The target was an HK97 gp10 family phage protein from Haloferacales.

Target sequence: METHGTIAPASLDEAEAAFDRVGPTAQVVVRETAKAMEFDREEYSERVTGDVIETVRNALFAESLSVTVGTRAEFDDWRSTHEEYVVVELGNPDVERVAWHAVPFAETVLATTFQNEEDAAVSTLRRNAFGRVYRDALLGEEAEGDDDASAGADDDTATDAAGTDGDATGADR

Starting minibinder sequence: NEEDEFEKLKKEFIKKLKKAFEPLLDAFEEGKSEKKLYKPTREFLRIVKEFIKIFNLEEFLRRRRRRRRR

The two are predicted to dock like this:
């Protein structure tokens, strides 16, 4: 059982503080990359909008969330001592590997099952934890969805889920 | 020498950064959904994280501080 990542806020105030700390990093990262690509001022202001910087910030926060990876038995043991948490589990329940992230201030634990692609599962879990819990709490914007139109909307889905299984695309929403 | 090797490694890494960042900007400009933006953004951030790990975050921050003294 191993844990990866550094952001595991116990309260909304801690989540806000962590989110505020990643903002400047996202700005620096985007600005320095554009400099390395030799953008002039006009090209920068047209292409590197506030929405791009916010997207990088949100992903930076999500990809920093602490995730525990273990077996189904280890996750079930964790649940047995945290019965007040609502469980949101994505993926096929019949596989043995589970990644999870607990959010104490929301009394929610998000989990994703997977067979082989641990990194993809961890990243899917982080994206869903951000979209389902942290986005609303930190930005007030909810979440409308994750969009879902998952069914057929655009269709990129095929490429997204192709390599990993644990198919969490049906996680709804 | 060491300085040349450092610059060569840095140039190679900047190329990786460009290859990851351009698709992110293109996806945004094409109006892709937030779901479709996440994967390019994650790949960009993975490369940034590797750069910071290899090239020392302290050196990066020190350069920023020195510029502020103007």
């Amino acid at each position: 059982m191993e844990t990866h990542g550094t952001i595991a806020p116990a309260s909304l105030d801690e989540a806000e503080a962590a989110f505020d700390r990643v903002g400047p990093t996202a700005q620096v990262v985007v600005r320095e990359t554009a400099k390395a690509m030799e953008f002039d001022r006009e090209e920068y202001s047209e292409r590197v909008t506030g929405d791009v910087i916010e997207t990088v910030r949100n992903a930076l926060f999500a990809e920093s969330l602490s995730v525990t990876v273990g077996t189904r038995a280890e996750f079930d043991d964790w649940r047995s001592t945290h019965e007040e948490y609502v469980v949101v589990e994505l993926g096929n329940p019949d596989v043995e590997r589970v990644a999870w992230h607990a959010v104490p201030f929301a009394e929610t634990v998000l989990a994703t099952t997977f067979q082989n692609e641990e990194d993809a599962a961890v990243s899917t879990l982080r994206r869903n934890a951000f979209g389902r819990v942290y986005r609303d709490a930190l930005l007030g914007e909810e979440a409308e969805g994750d969009d879902d139109a998952s069914a057929g909307a655009d269709d990129d889905t095929a490429t997204d889920a192709a390599g990993t299984d644990g198919d969490a695309t049906g996680a709804d929403r | 020498n060491e300085e040349d090797e450092f610059e060569k490694l840095k140039k190679e890494f900047i190329k990786k950064l460009k290859k990851a960042f351009e698709p992110l900007l293109d996806a945004f400009e094409e109006g892709k959904s937030e779901k479709k933006l996440y994967k390019p953004t994650r790949e960009f951030l993975r490369i940034v994280k590797e750069f910071i790990k290899i090239f020392n975050l302290e050196e990066f921050l020190r350069r920023r501080r020195r510029r502020r003294r103007r």

All structures and binding changes described here were predicted by computer, not observed in experiments.

Versus the starting design, the initial baseline, p.Phe21Tyr was predicted to bind far worse. In the binder's first helix, Phe21 had rested against the target's Val30, Thr33 and Met37, whereas the variant could not be placed reliably. This largely nonpolar patch may offer tyrosine's hydroxyl neither room nor a hydrogen-bond partner.

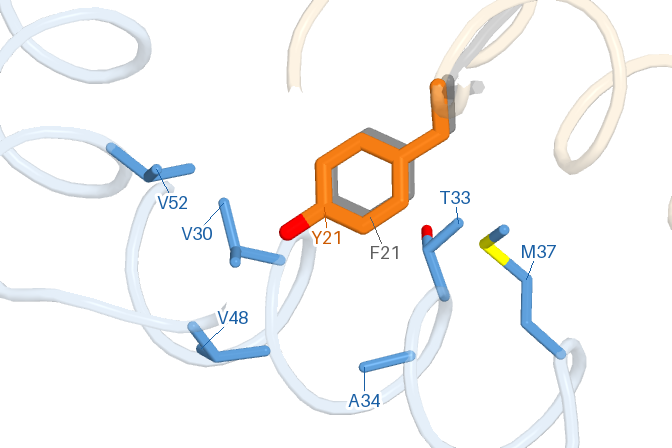
The p.Phe21Tyr site near target Val30, Thr33 and Met37, with the old side chain gray, the new one orange and target residues blue. These views use one predicted model apiece and draw its polar contacts as dashes; only those that persist from model to model count as bonds in the text.

The next step combined p.Leu25Val and p.Ser33Val, which greatly worsened predicted binding and left the binder's position uncertain. Leu25, also in the first helix, had touched the target's Phe39, Arg47 and Val52, while the binder's loop residue Ser33 had no consistent partner. Valine may be too short for that patch, although the loop change could also have mattered.

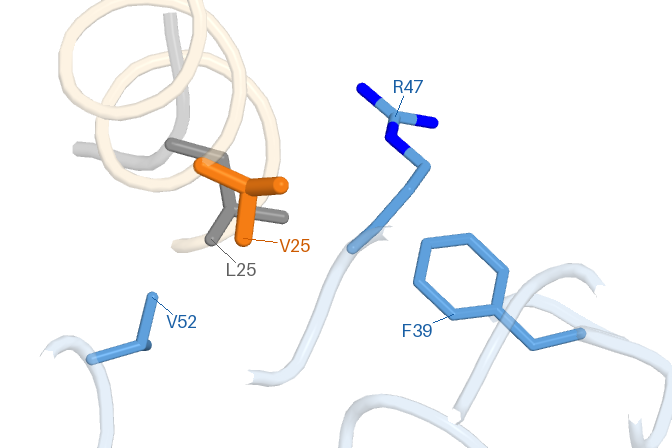
The p.Leu25Val substitution beside target Phe39, Arg47 and Val52.

In the second helix, p.Leu45Ile probably improved binding, according to the prediction. Leucine had met the target's Ala59 and Leu60; isoleucine kept these and added Val56 and Glu63. The binder shifted, bringing Phe21 against target Val48 and Val52, while Lys18 replaced Ile14 at target Ala36. Moving the side chain's branch point apparently gave a closer fit. This became the baseline.

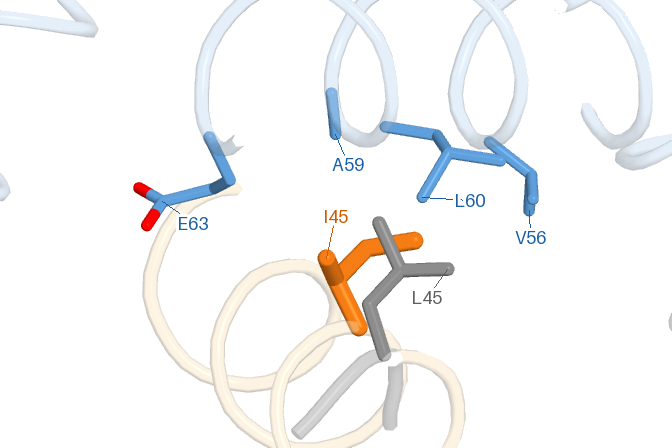
The p.Leu45Ile substitution among target Val56, Ala59, Leu60 and Glu63.

For binding to the target, p.Phe13Lys with p.Glu22Gln was computed to be beneficial. Binder position 13 had no regular target contact before or after. Gln22 stayed against the target's Met37 but gave up glutamate's salt bridge to Arg47. Elsewhere, binder Ile52 gained target Thr25, and binder Leu61 lost target Val28. These contacts did not clearly explain the gain, and both substitutions were carried forward.

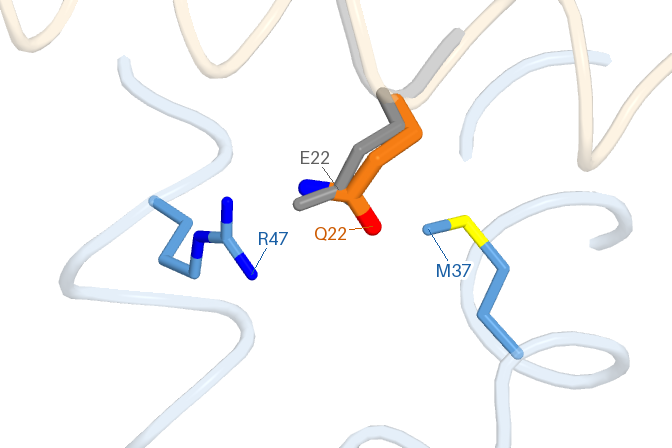
The p.Glu22Gln substitution near target Met37 and Arg47.

Our model suggested that p.Thr41Asn with p.Val48Tyr strongly hindered recognition of the target. In the second helix, Asn41 added hydrogen bonds to the target's Thr55, which threonine had merely touched, and reached Val56 and Ala59. Tyr48, like valine, met target Val29. However, the binder moved, and despite some gains elsewhere, Phe21 lost target Val48 and Val52 and Ile45 lost Val56. The new polar contacts perhaps could not repay that hydrophobic loss.

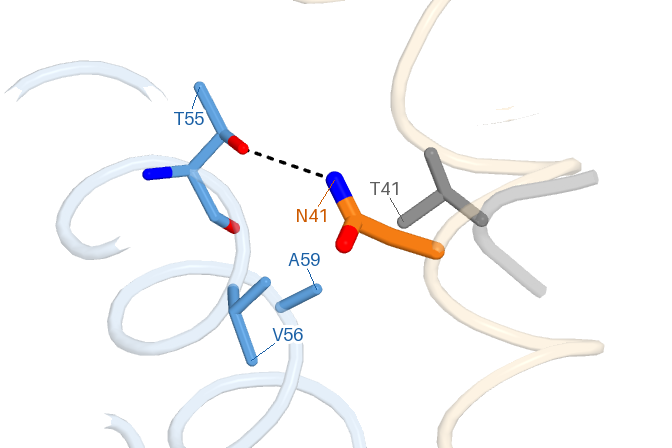
The p.Thr41Asn substitution beside target Thr55, Val56 and Ala59.

In silico, p.Leu25Ala with p.Phe28Met was expected to lower affinity sharply. Leu25 had covered its patch around target Phe39, and Phe28, a helical turn away, had lain against target Asp51, Val52 and Thr55. No dependable complex emerged. Shrinking one side chain and replacing a flat ring with a flexible chain plausibly removed too much buried surface.

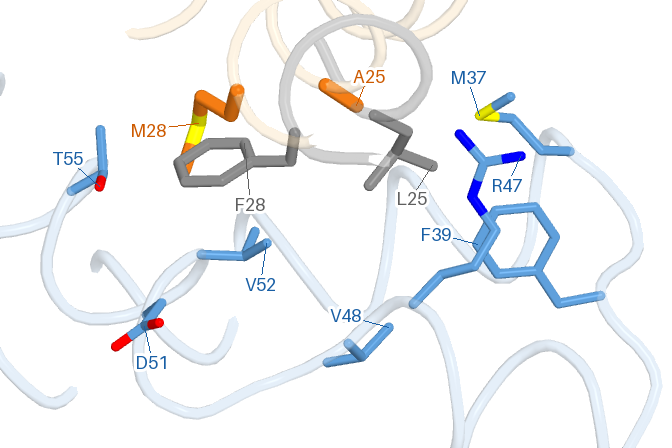
The p.Leu25Ala and p.Phe28Met substitutions near target Phe39, Arg47, Asp51, Val52 and Thr55.

Versus the baseline, p.Leu25Ile with p.Arg42Pro was modelled as binding much worse, with no trustworthy placement. Leu25's contacts were again at stake, along with Arg42's hydrogen bond to target Ser123. Proline cannot donate that bond and tends to disrupt helices, but this step could not separate its effect from isoleucine's.

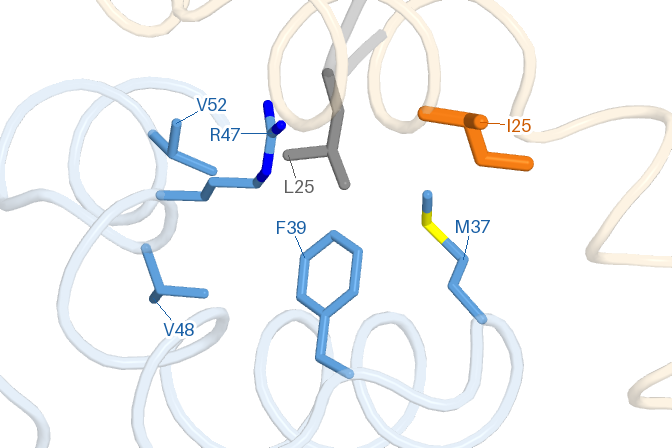
The p.Leu25Ile substitution near target Phe39, Arg47 and Val52.

Next came p.Glu34His and p.Ile45Lys, which together greatly worsened predicted binding. In the second helix, Glu34 had formed a salt bridge with target Arg135, and Ile45 had sat against target Val56, Ala59 and Leu60. The variant's arrangement was unresolved. Losing an ion pair and putting a charge on a hydrophobic surface could each have been costly.

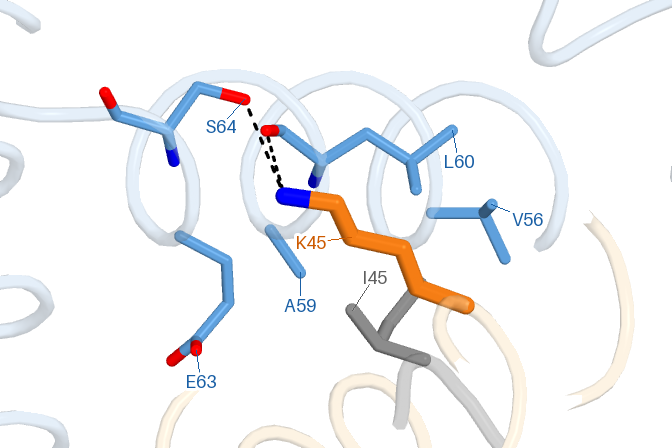
The p.Ile45Lys substitution among target Val56, Ala59, Leu60 and Glu63.

The pair p.Glu29Phe and p.Phe44Gln probably impaired binding severely, in the model's estimate. Glu29 had paired with the target's Arg47, and Phe44 had touched its Val56. The variant found no convincing position, perhaps because an oily ring now faced a charge while a polar amide faced an oily surface.

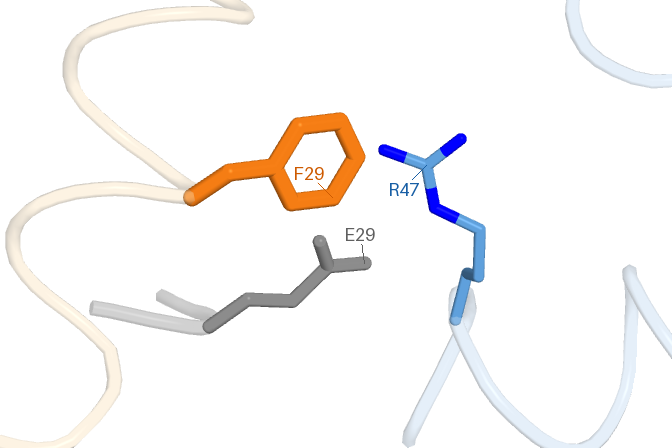
The p.Glu29Phe variant laid onto the earlier design's pose, beside target Arg47.

For predicted binding, p.Leu25Ile with p.Phe60Tyr was highly detrimental. Ile25 retained target Arg47 and Val52 but lost Phe39, and Phe21 slipped off target Val48. Binder position 60 had no lasting contact with either ring. Leucine's shape thus seemed better suited to reaching Phe39, though an indirect effect of Tyr60 remained possible.

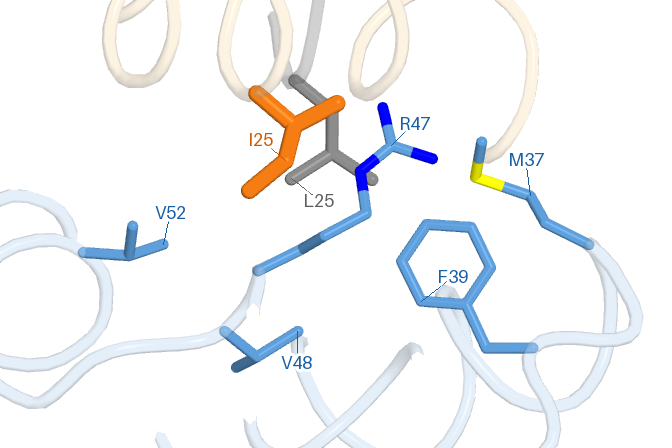
The p.Leu25Ile substitution with target Phe39, Arg47, Val48 and Val52.

Our model suggested that p.Ile45His alone greatly hindered recognition. Isoleucine had fitted among target Val56, Ala59, Leu60 and Glu63, while histidine yielded no reliable complex. Considered alongside the leucine and lysine variants, this pointed to a site preferring a compact, nonpolar side chain.

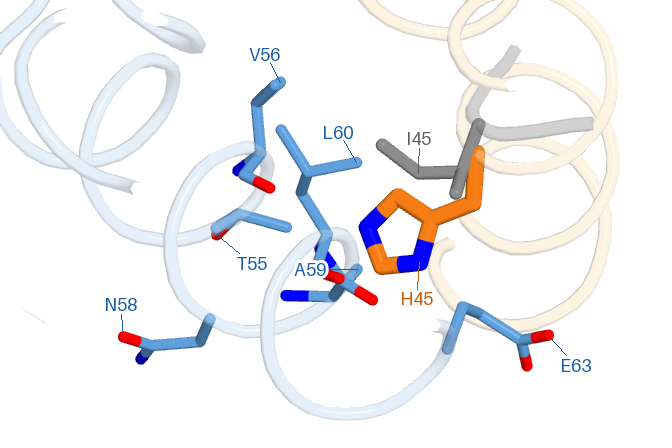
The p.Ile45His variant laid onto the earlier design's pose, near target Val56, Ala59, Leu60 and Glu63.

In silico, p.Leu24Gln was expected to reduce affinity substantially. Leu24, in the first helix, had only grazed target Val56, yet the variant could not be positioned with confidence. So light a contact hardly explained the loss; leucine may have helped support the binder's own hydrophobic core.

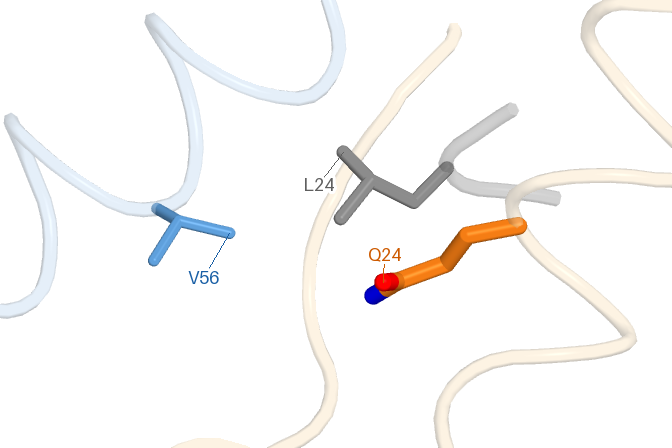
The p.Leu24Gln substitution near target Val56.

Versus the baseline, p.Phe28Ile with p.Glu34Asp was predicted to bind far worse. Ile28 kept target Val52 and Thr55 but lost Asp51. Asp34 lacked glutamate's bridge to target Arg135 and lay near target Glu144, a like charge. The binder shifted, separating Phe21 from target Val48 and Thr41 from target Thr55. Shorter reach at either position may have contributed.

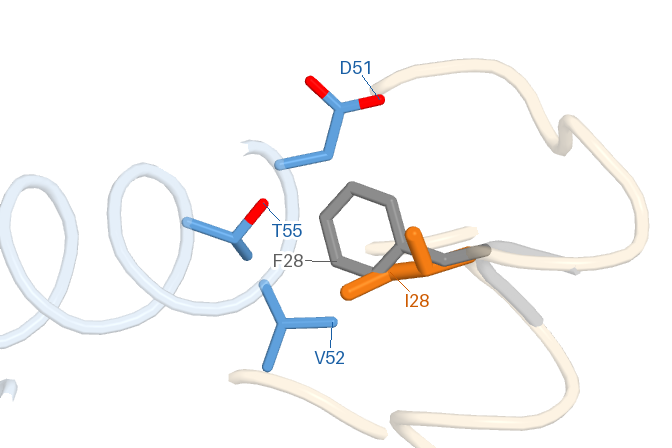
The p.Phe28Ile substitution near target Asp51, Val52 and Thr55, with the old binder laid onto the new pose.

Another step paired p.Leu24Phe with p.Leu25Ile, which worsened predicted binding. Phe24 reached target Val52, Thr55 and Val56, well beyond leucine's light touch, but Ile25 again missed target Phe39. As the binder moved, Phe21 traded target Val48 and Val52 for Ala34 and Phe39. The added ring apparently did not compensate for these rearrangements.

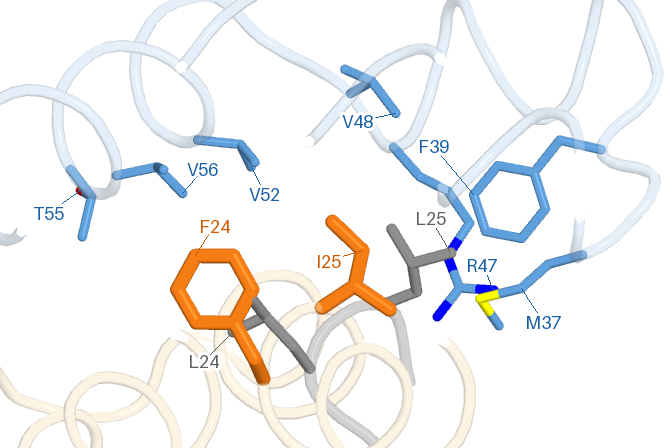
The p.Leu24Phe and p.Leu25Ile substitutions near target Phe39, Arg47, Val52, Thr55 and Val56.

Together, p.Arg42Tyr and p.Phe55Val probably improved binding, the model indicated. Tyr42 gave up arginine's hydrogen bond to target Ser123 but lay against both Ser123 and Glu63. Binder position 55 had no stable target contact either way, and Glu29 lost its close packing with target Arg47. The tyrosine ring may cover this polar surface well, though neither substitution was tested alone. Both entered the baseline.

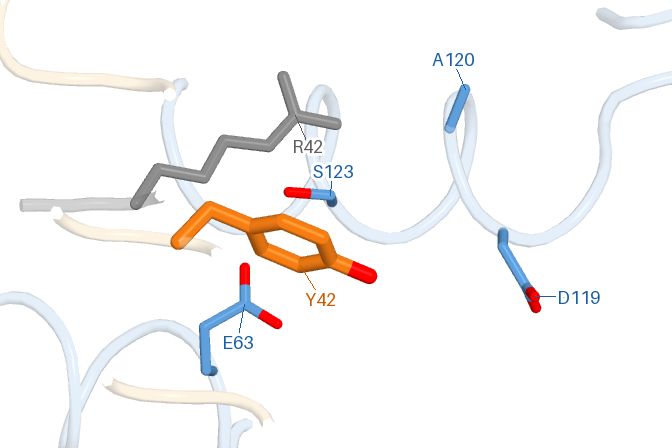
The p.Arg42Tyr substitution near target Glu63 and Ser123.

For binding to the target, p.Phe21Tyr with p.Ile52Leu was predicted to be very detrimental. Tyr21 kept target Thr33 and Met37 but lost Val30, Val48 and Val52. In the second helix, Leu52 kept target Thr25 but lost Leu60. Although Phe44 gained target Val29, both substituted positions had surrendered hydrophobic partners, a likely source of the decline.

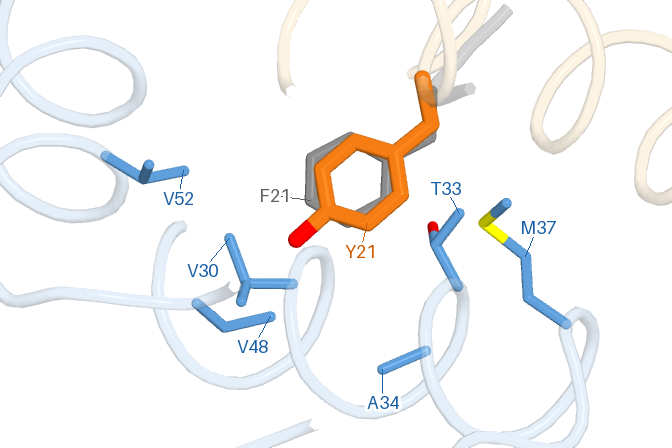
The p.Phe21Tyr substitution among target Val30, Thr33, Met37, Val48 and Val52.

Our model suggested that p.Phe21Tyr by itself strongly hindered recognition on this baseline too. Phenylalanine had nestled among target Val30, Thr33, Met37, Val48 and Val52, whereas tyrosine gave no credible arrangement. The added hydroxyl was therefore sufficient for a large predicted loss, even without Leu52.

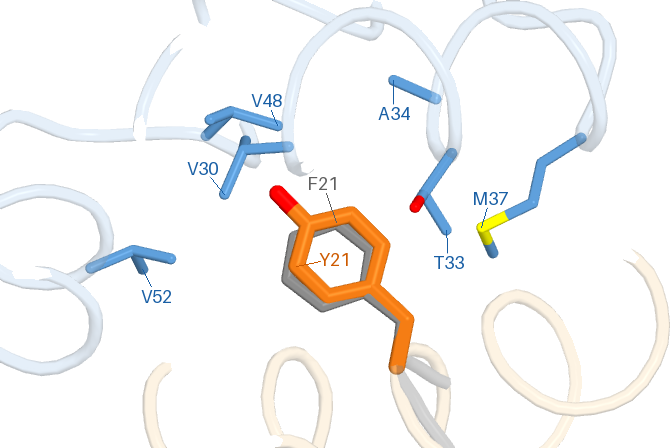
The p.Phe21Tyr variant laid onto the earlier design's pose, among target Val30, Thr33, Met37, Val48 and Val52.

The best design carried p.Phe13Lys, p.Glu22Gln, p.Arg42Tyr, p.Leu45Ile and p.Phe55Val. It was predicted to bind far better than the starting design, through a confidently modelled interface.

Final sequence: NEEDEFEKLKKEKIKKLKKAFQPLLDAFEEGKSEKKLYKPTYEFIRIVKEFIKIVNLEEFLRRRRRRRRR

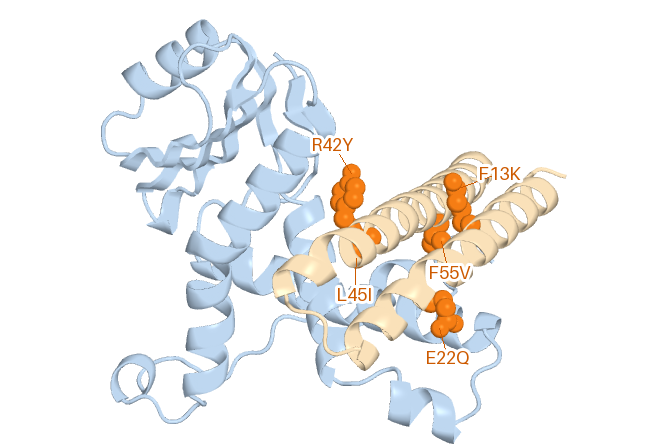
The whole final complex, with the target pale blue, the binder pale orange and side chains differing from the start as orange spheres.

Overall, the predictions favored a closely fitted hydrophobic face spanning both binder helices. The clearest preferences were phenylalanine at position 21, against the target's valines and Met37, and isoleucine at 45, against target Val56, Ala59 and Leu60. Leucine at 24 also mattered, perhaps structurally. Paired substitutions gave less direct support for Leu25 reaching target Phe39, for aromatic rings at 28, 42 and 44, and for Ile52 beside target Leu60. Around this core, the favored design kept acidic side chains, with Asp26 and Glu29 paired to target Arg47 and Glu34 to target Arg135.

The predictions argued against a hydroxyl on the ring at 21, polar residues at 24 or 45 and, more tentatively, shorter or beta-branched residues at 25. Extra contacts were no guarantee of improvement: every variant that drew Phe21 away from the target's Val48 was predicted to bind worse.